An antibody Fv against a DUF4131 domain

An arginine at the start of a leucine-rich hairpin marked this site on a DUF4131 domain-containing protein from Thermodesulfobacteriales. The site continued across neighbouring strands to a short helix. All structures and binding effects here were predicted by a model, and experiments might show otherwise.

Target sequence: MKKLSLSILFLVLAAGAFWYMKHHGHKAYTVEEVLSQASALNGQRVCVRGTVRKPFSALVAGYFRLEGASGTSLHVITNGAVPQPETKTTVCGTFREAYRLGALSLPVIIVP

Starting Fv: VH: QVQLVQSGAEVKKPGSSVKVSCKASGGTFSKFTFSWVRQAPGQGLEWMGGIDPSDGATNYAQKFQGRVTITADESTSTAYMELSSLRSEDTAVYYCARGLSPYTSNSFAVWGQGTTVTVSS VL: QSVLTQPPSVSEAPRQRVTISCSGSSSNIGDDFANWYQQLPGKAPKLLIYYNFKRASGVSDRFSGSKSGTSASLAISGLQSEDEADYYCAALDISLASIVFGGGTQLTVL

Predicted complex (target, then binder):
Amino acid sequence: MKKLSLSILFLVLAAGAFWYMKHHGHKAYTVEEVLSQASALNGQRVCVRGTVRKPFSALVAGYFRLEGASGTSLHVITNGAVPQPETKTTVCGTFREAYRLGALSLPVIIVP
Amino acid sequence: QVQLVQSGAEVKKPGSSVKVSCKASGGTFSKFTFSWVRQAPGQGLEWMGGIDPSDGATNYAQKFQGRVTITADESTSTAYMELSSLRSEDTAVYYCARGLSPYTSNSFAVWGQGTTVTVSS
Amino acid sequence: QSVLTQPPSVSEAPRQRVTISCSGSSSNIGDDFANWYQQLPGKAPKLLIYYNFKRASGVSDRFSGSKSGTSASLAISGLQSEDEADYYCAALDISLASIVFGGGTQLTVL
């Protein structure tokens, strides 16, 4: 009973992942690709590759920039852990195009 | 489709105040942010501040902090900018501008026609 | 005066390519994005480029943007007389919590 339900769930998730990889490629986005599709990706979980810049870590929060090949960066907010500076990495989290600061906004990736 | 229509030209004396209106048509007013940008004769663009009408949150450039008040009225789809203690240096064209989308608020894709404010004795 | 620095003027012959520079700092161009605006005489500004490189809807592919470090560039290829305008860079400055503009660059097509 439980194994059958998990098998159906696995097949649904696998089908969704396959469709996603077929229609969005089979790899993480670049920074530039996320920003080119920012409105469509808003609120979605994405994996983005780039170079880590200016990491900062506190007990319950972390921050860094993820820089693409063009020099364009995304802000990344974490729960504390940050990668080593100046390394190439892939970061997965929820993309928010309009993380609001009053009337201003920032596109960010929020890592749970 | 989206238009920003501003109130007409004003002539003001030093020490007085001016309030410029910016009426938006098309789209949902409270989903977008609105900014005010001025341009003195022969000079460049200068951001004054902006507002998110959904919660009334504002940001003001430090230069205008204390003299500028930006408000929005969702029922009339109108943003306002009031500048007080006017000086001759405040003579400029005042533009309202809207963010490109509900999500791309720092890039101003829609601009009003501008309102000329002249401050002279 | 302006937080972002642009050359006051540039000129180039028709059909040639010109670049307009925008020098900022880590708190604006460095950590955020350049936007580029075109302003024709007597008109309101028009958004050309945002997110450093992305063209606004309806903008010709003769316009392109890029960023290196704390500086941004607007390139215009195949120059035409209707490209004569003032061009402004702009960015969010995170430390000021404000949008900042460059001083503007007047483009002349000779």

H: and L: mark the heavy and light chains, each numbered sequentially, and target residues carry no prefix. At the start, the heavy chain faced the hairpin, where H:D52 formed a salt bridge with R100. The light chain reached from L104 and L106 in the hairpin to L35 in the helix. Each variant was made from, and compared with, the best design so far, called the template.

L:D31->K/L:Y51->P had a strongly negative predicted effect. In CDR-L1, the aspartate had paired with K54, rested against R65 and hydrogen-bonded to H75 through its backbone, whereas lysine met only L35. In CDR-L2, the tyrosine had covered L35 and P107 and hydrogen-bonded to E97, while proline made no lasting contact. The pose shifted, plausibly because a positive charge beside basic residues and the missing ring both unsettled it.

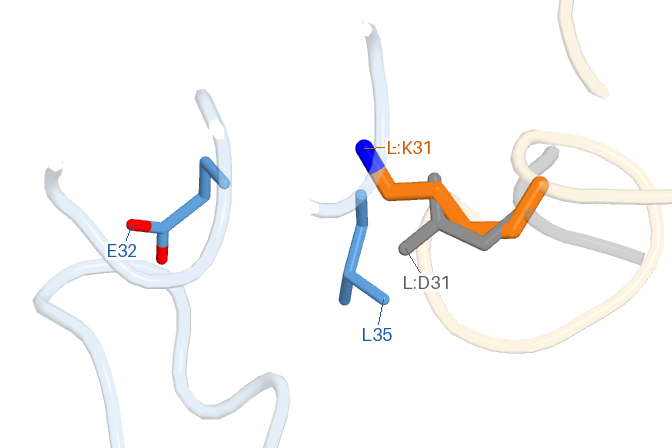
L:D31->K near E32 and L35, with the old binder laid onto the new pose, the old side chain gray, the new one orange and target residues blue. Only one of the repeated predictions is pictured each time, with dashes for its possible hydrogen bonds; the discussion ignores those that don't recur across predictions.

H:K31->L/L:I94->K was less likely to bind, by the model. Position H:31 in CDR-H1 only grazed R100 with either side chain. In CDR-L3, the isoleucine had brushed H75, and lysine found no steady partner. A charge may have been unwelcome there, but such faint contacts explained little.

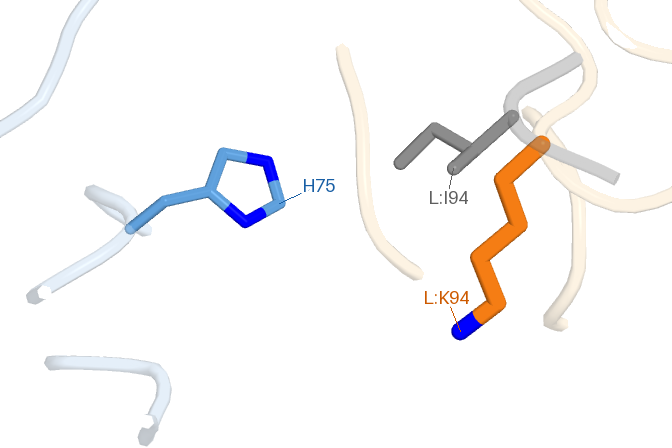
L:I94->K with target residue H75.

For H:I51->V/L:Y51->V, the predicted effect was large and negative. The CDR-H2 swap left a marginal contact with A103 unchanged. The light-chain valine still met L35 but reached neither P107 nor E97. A short aliphatic side chain probably could not replace a ring that combined nonpolar cover with a hydrogen-bonding tip.

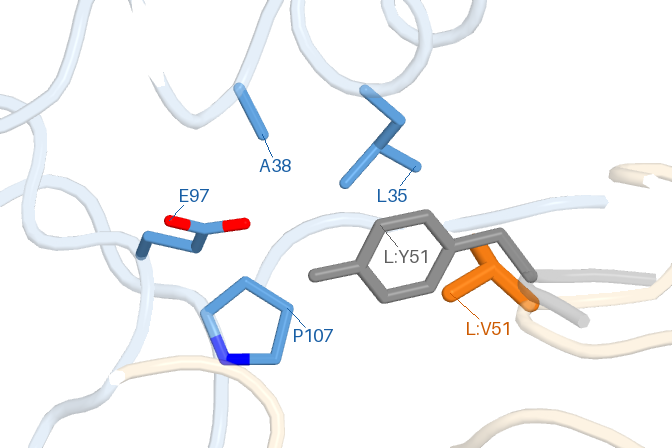
L:Y51->V with L35, A38, E97 and P107.

With H:T33->S/L:F53->H, the model made binding much less likely. In CDR-H1, serine traded threonine's packing against A103 for a hydrogen bond to its backbone. In CDR-L2, phenylalanine had lain against E32 and T72, but the smaller, more polar histidine only skimmed T72. The bonds from L:Y51 to E97 and from the H:P102 backbone to R100 also disappeared, and together these losses apparently outweighed the new bond.

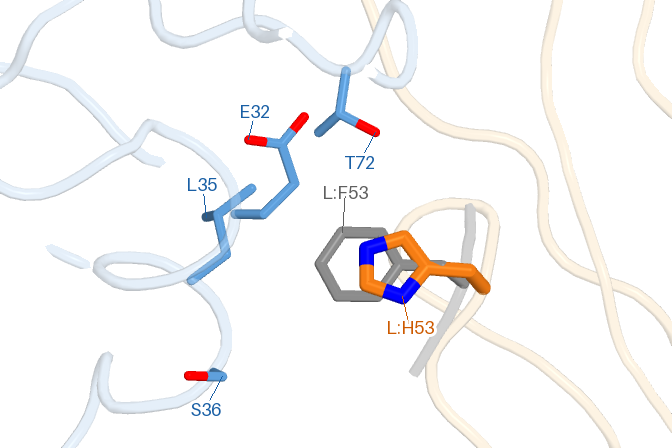
L:F53->H with E32, L35, S36 and T72.

L:N52->D/L:I94->L had a positive predicted effect. The CDR-L2 aspartate kept asparagine's hydrogen bond to T72 and also packed against that residue, and a carboxylate is a good acceptor for a threonine hydroxyl. Leucine reached L106, a natural nonpolar partner, where isoleucine had only brushed H75. Framework residue L:K67 also lost its close approach to the like-charged R65. Either swap could have supplied the gain, and both were carried into the new template.

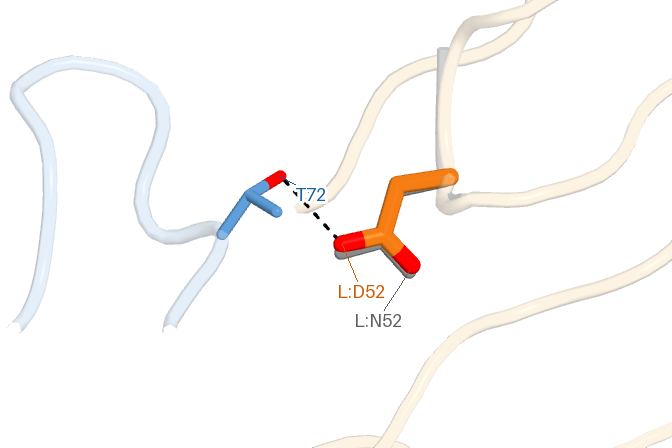
L:N52->D with T72.

H:P102->Y/L:A97->W/L:S98->W was far less likely to bind, by the model. The CDR-H3 position kept its backbone hydrogen bond to R100. In CDR-L3, L:A97 and L:S98 had each just reached L104. L:W98 did no more, but L:W97 spread over L101, L104 and L106 and bonded to the L101 backbone. Meanwhile L:Y51 lost its bond to E97. The added bulk or the missing proline may have disturbed the fit despite the wider contact.

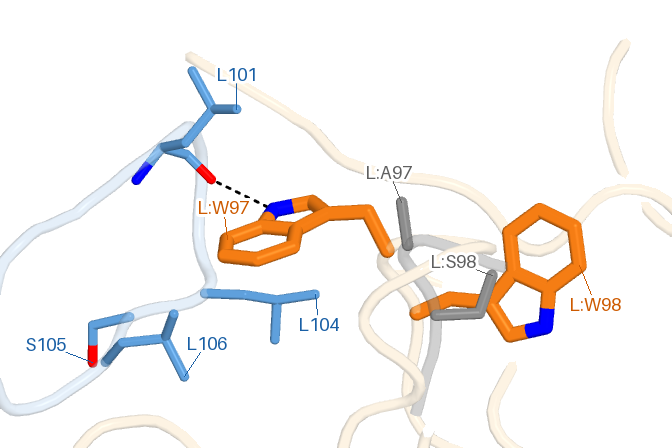
L:A97->W/L:S98->W with L101, L104, S105 and L106.

For L:G30->S/L:D52->E, the prediction was sharply negative. Serine in CDR-L1 preserved glycine's backbone bond to R65. Glutamate still lay against T72 but no longer hydrogen-bonded to it, suggesting that the same charge on a longer side chain missed the geometry. Replacing glycine might also have strained the loop.

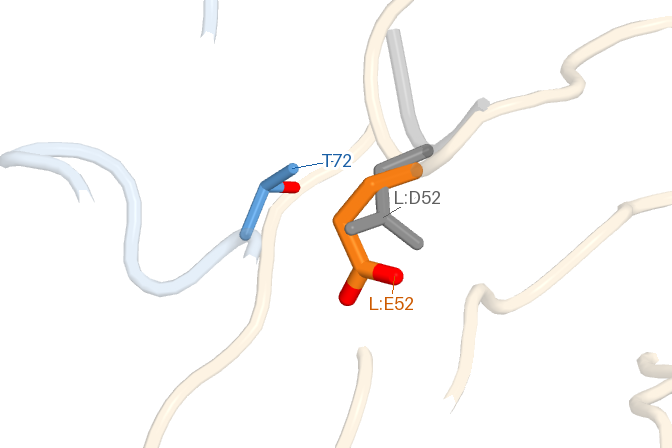
L:D52->E with T72.

H:I51->V/H:A57->W made binding much less likely in the model. Valine grazed A103 as isoleucine had, and tryptophan, like alanine, sat against G102 at the hairpin turn. The contacts did not explain the drop. The large ring may have fitted poorly, but H:I51->V had now appeared in two poor variants and could not be cleared.

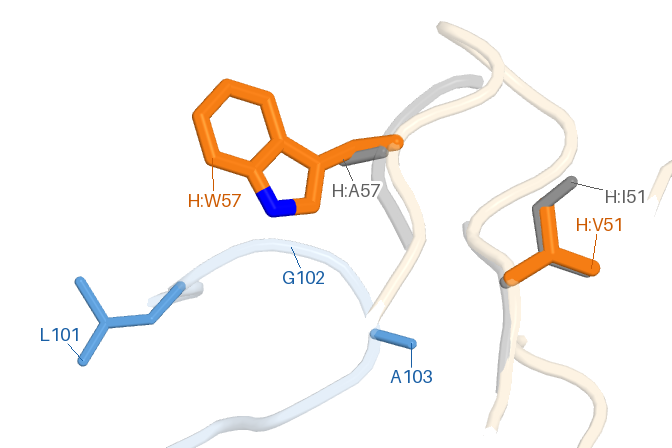
H:I51->V/H:A57->W with L101, G102 and A103.

H:S105->P/L:K54->L/L:A97->I was more likely to bind, by the model. In CDR-H3, proline exchanged serine's hydrogen bond with S105 for packing against L104 and S105. In CDR-L2, leucine stayed against S36 without lysine's bond to its backbone. Isoleucine settled against L101, where alanine had only skimmed L104. H:T104 also lost its bond to E97. Nonpolar contact with the hairpin leucines seemed to repay the lost hydrogen bonds, though no swap was tested alone. All three entered the template.

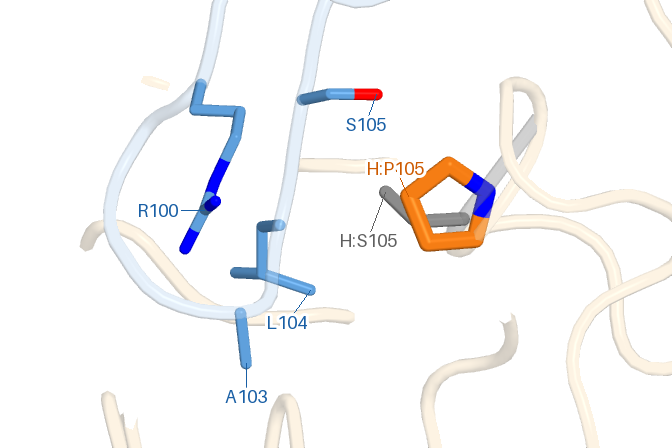
H:S105->P with R100, A103, L104 and S105.

The predicted effect of L:D31->Q/L:Y51->F/L:D52->H was strongly negative. The model could not place this variant with confidence, so its contacts were unknown. In the template, L:D31 formed a salt bridge with R65, L:Y51 bonded to E97 and L:D52 bonded to T72. Removing both carboxylates and the hydroxyl at once probably took away too much of the light chain's polar anchoring.

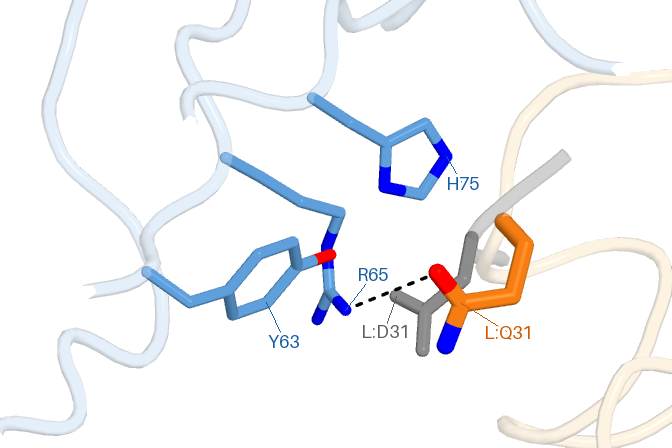
L:D31->Q with Y63, R65 and H75.

L:S26->K/L:D52->S/L:I97->V lowered the modelled likelihood of binding. The CDR-L1 serine had been just within reach of K54, and lysine held no stable contact. Serine at L:52 lost the hydrogen bond to T72 and scarcely met it. Valine only brushed L101 and L104, where isoleucine had rested against L101. Both shortened side chains appeared to fall short of their partners.

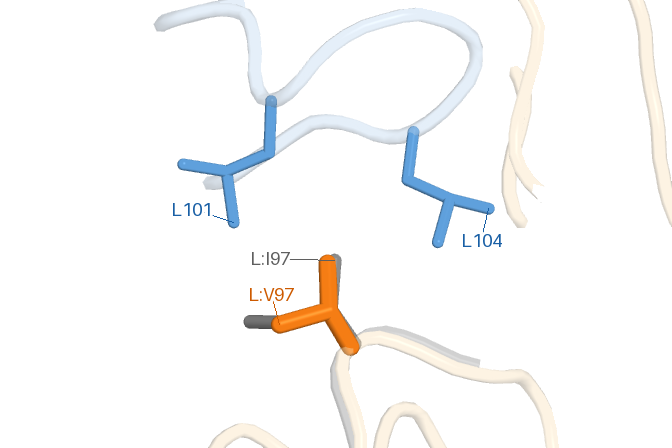
L:I97->V with L101 and L104.

L:Y51->F/L:L94->P had a large negative effect in the prediction. Phenylalanine kept L35 and added P107, but without a hydroxyl it could not bond to E97. Proline gave up leucine's contact with L106, and the contacts of L:I97 with L101 and H:P105 with L104 also vanished. The result fitted a role for the hydroxyl, although a proline-distorted CDR-L3 could equally have explained it.

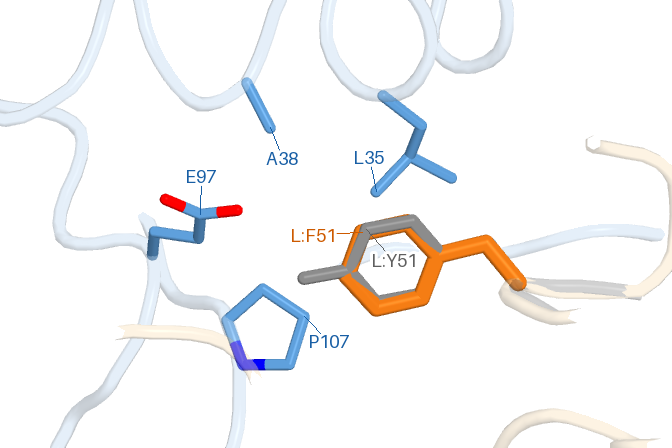
L:Y51->F with L35, A38, E97 and P107.

By the model, H:N59->T/L:D32->M/L:F53->N was less likely to bind. The CDR-H2 asparagine had bonded to the backbone of L101 and A103, and threonine kept the A103 bond and the contact with L104 but lost L101. Methionine in CDR-L1 lay against H75 and L106, where aspartate had only grazed L106. Asparagine at L:53 gave up the ring's contacts with E32 and L35 and merely skimmed S70. The methionine's gains apparently did not cover these losses.

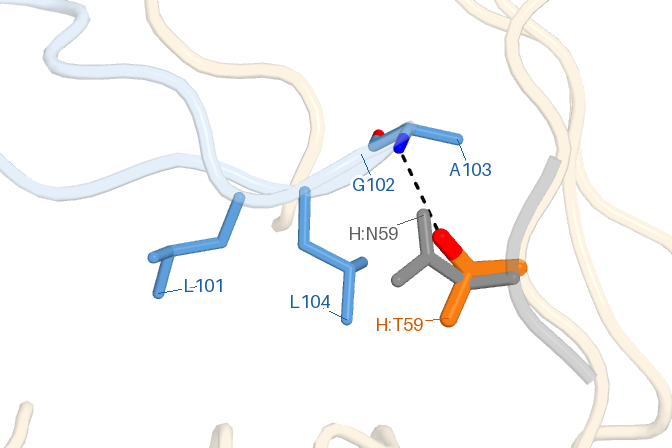
H:N59->T with L101, G102, A103 and L104.

H:N59->R/L:Y51->R came out far less likely to bind in the model. At H:59, arginine lost the bonds to the hairpin backbone and hardly reached A103 or L104. At L:51, it formed a salt bridge with E97 but left L35. Charge pairing seemed unable to make up for the lost ring and the short amide's fit.

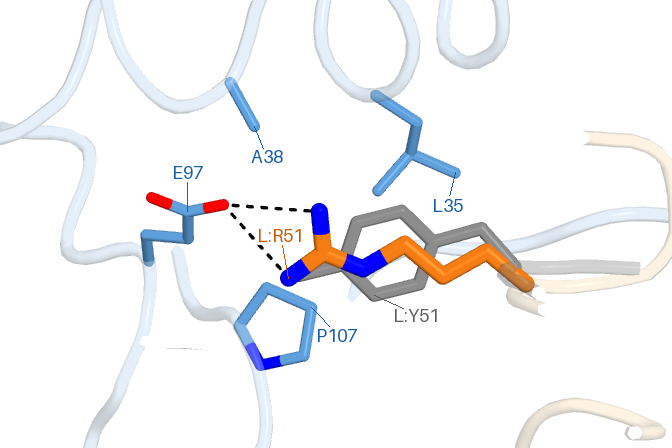
L:Y51->R with L35, A38, E97 and P107.

The best design overall carried H:S105->P/L:N52->D/L:K54->L/L:I94->L/L:A97->I. By the model, it was far more likely to bind than the starting Fv, and its interface was predicted with confidence.

Final Fv: VH: QVQLVQSGAEVKKPGSSVKVSCKASGGTFSKFTFSWVRQAPGQGLEWMGGIDPSDGATNYAQKFQGRVTITADESTSTAYMELSSLRSEDTAVYYCARGLSPYTPNSFAVWGQGTTVTVSS VL: QSVLTQPPSVSEAPRQRVTISCSGSSSNIGDDFANWYQQLPGKAPKLLIYYDFLRASGVSDRFSGSKSGTSASLAISGLQSEDEADYYCAALDLSLISIVFGGGTQLTVL

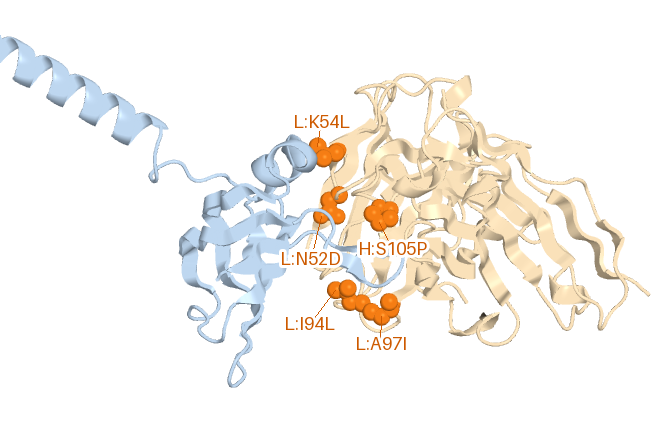
The whole final complex, with the target pale blue, the binder pale orange and side chains that differ from the start as orange spheres.

Every variant combined swaps, so the preferences at single positions remained inferences. On the hairpin, the predictions favored moderate nonpolar side chains: isoleucine at L:97 against L101, leucine at L:94 against L106 and proline at H:105 against L104. They also favored asparagine at H:59 for the exposed backbone, while the salt bridge from H:D52 to R100 persisted untested. Across the rest of the site, they favored tyrosine at L:51 to span L35 and E97, phenylalanine at L:53 against the helix, leucine at L:54 beside S36, and aspartates at L:31 and L:52 for R65 and T72. They disfavored replacing L:Y51, removing the charge at L:31, lengthening or shortening L:D52, and adding lysine, arginine or tryptophan at the positions tried, even when that brought new contacts.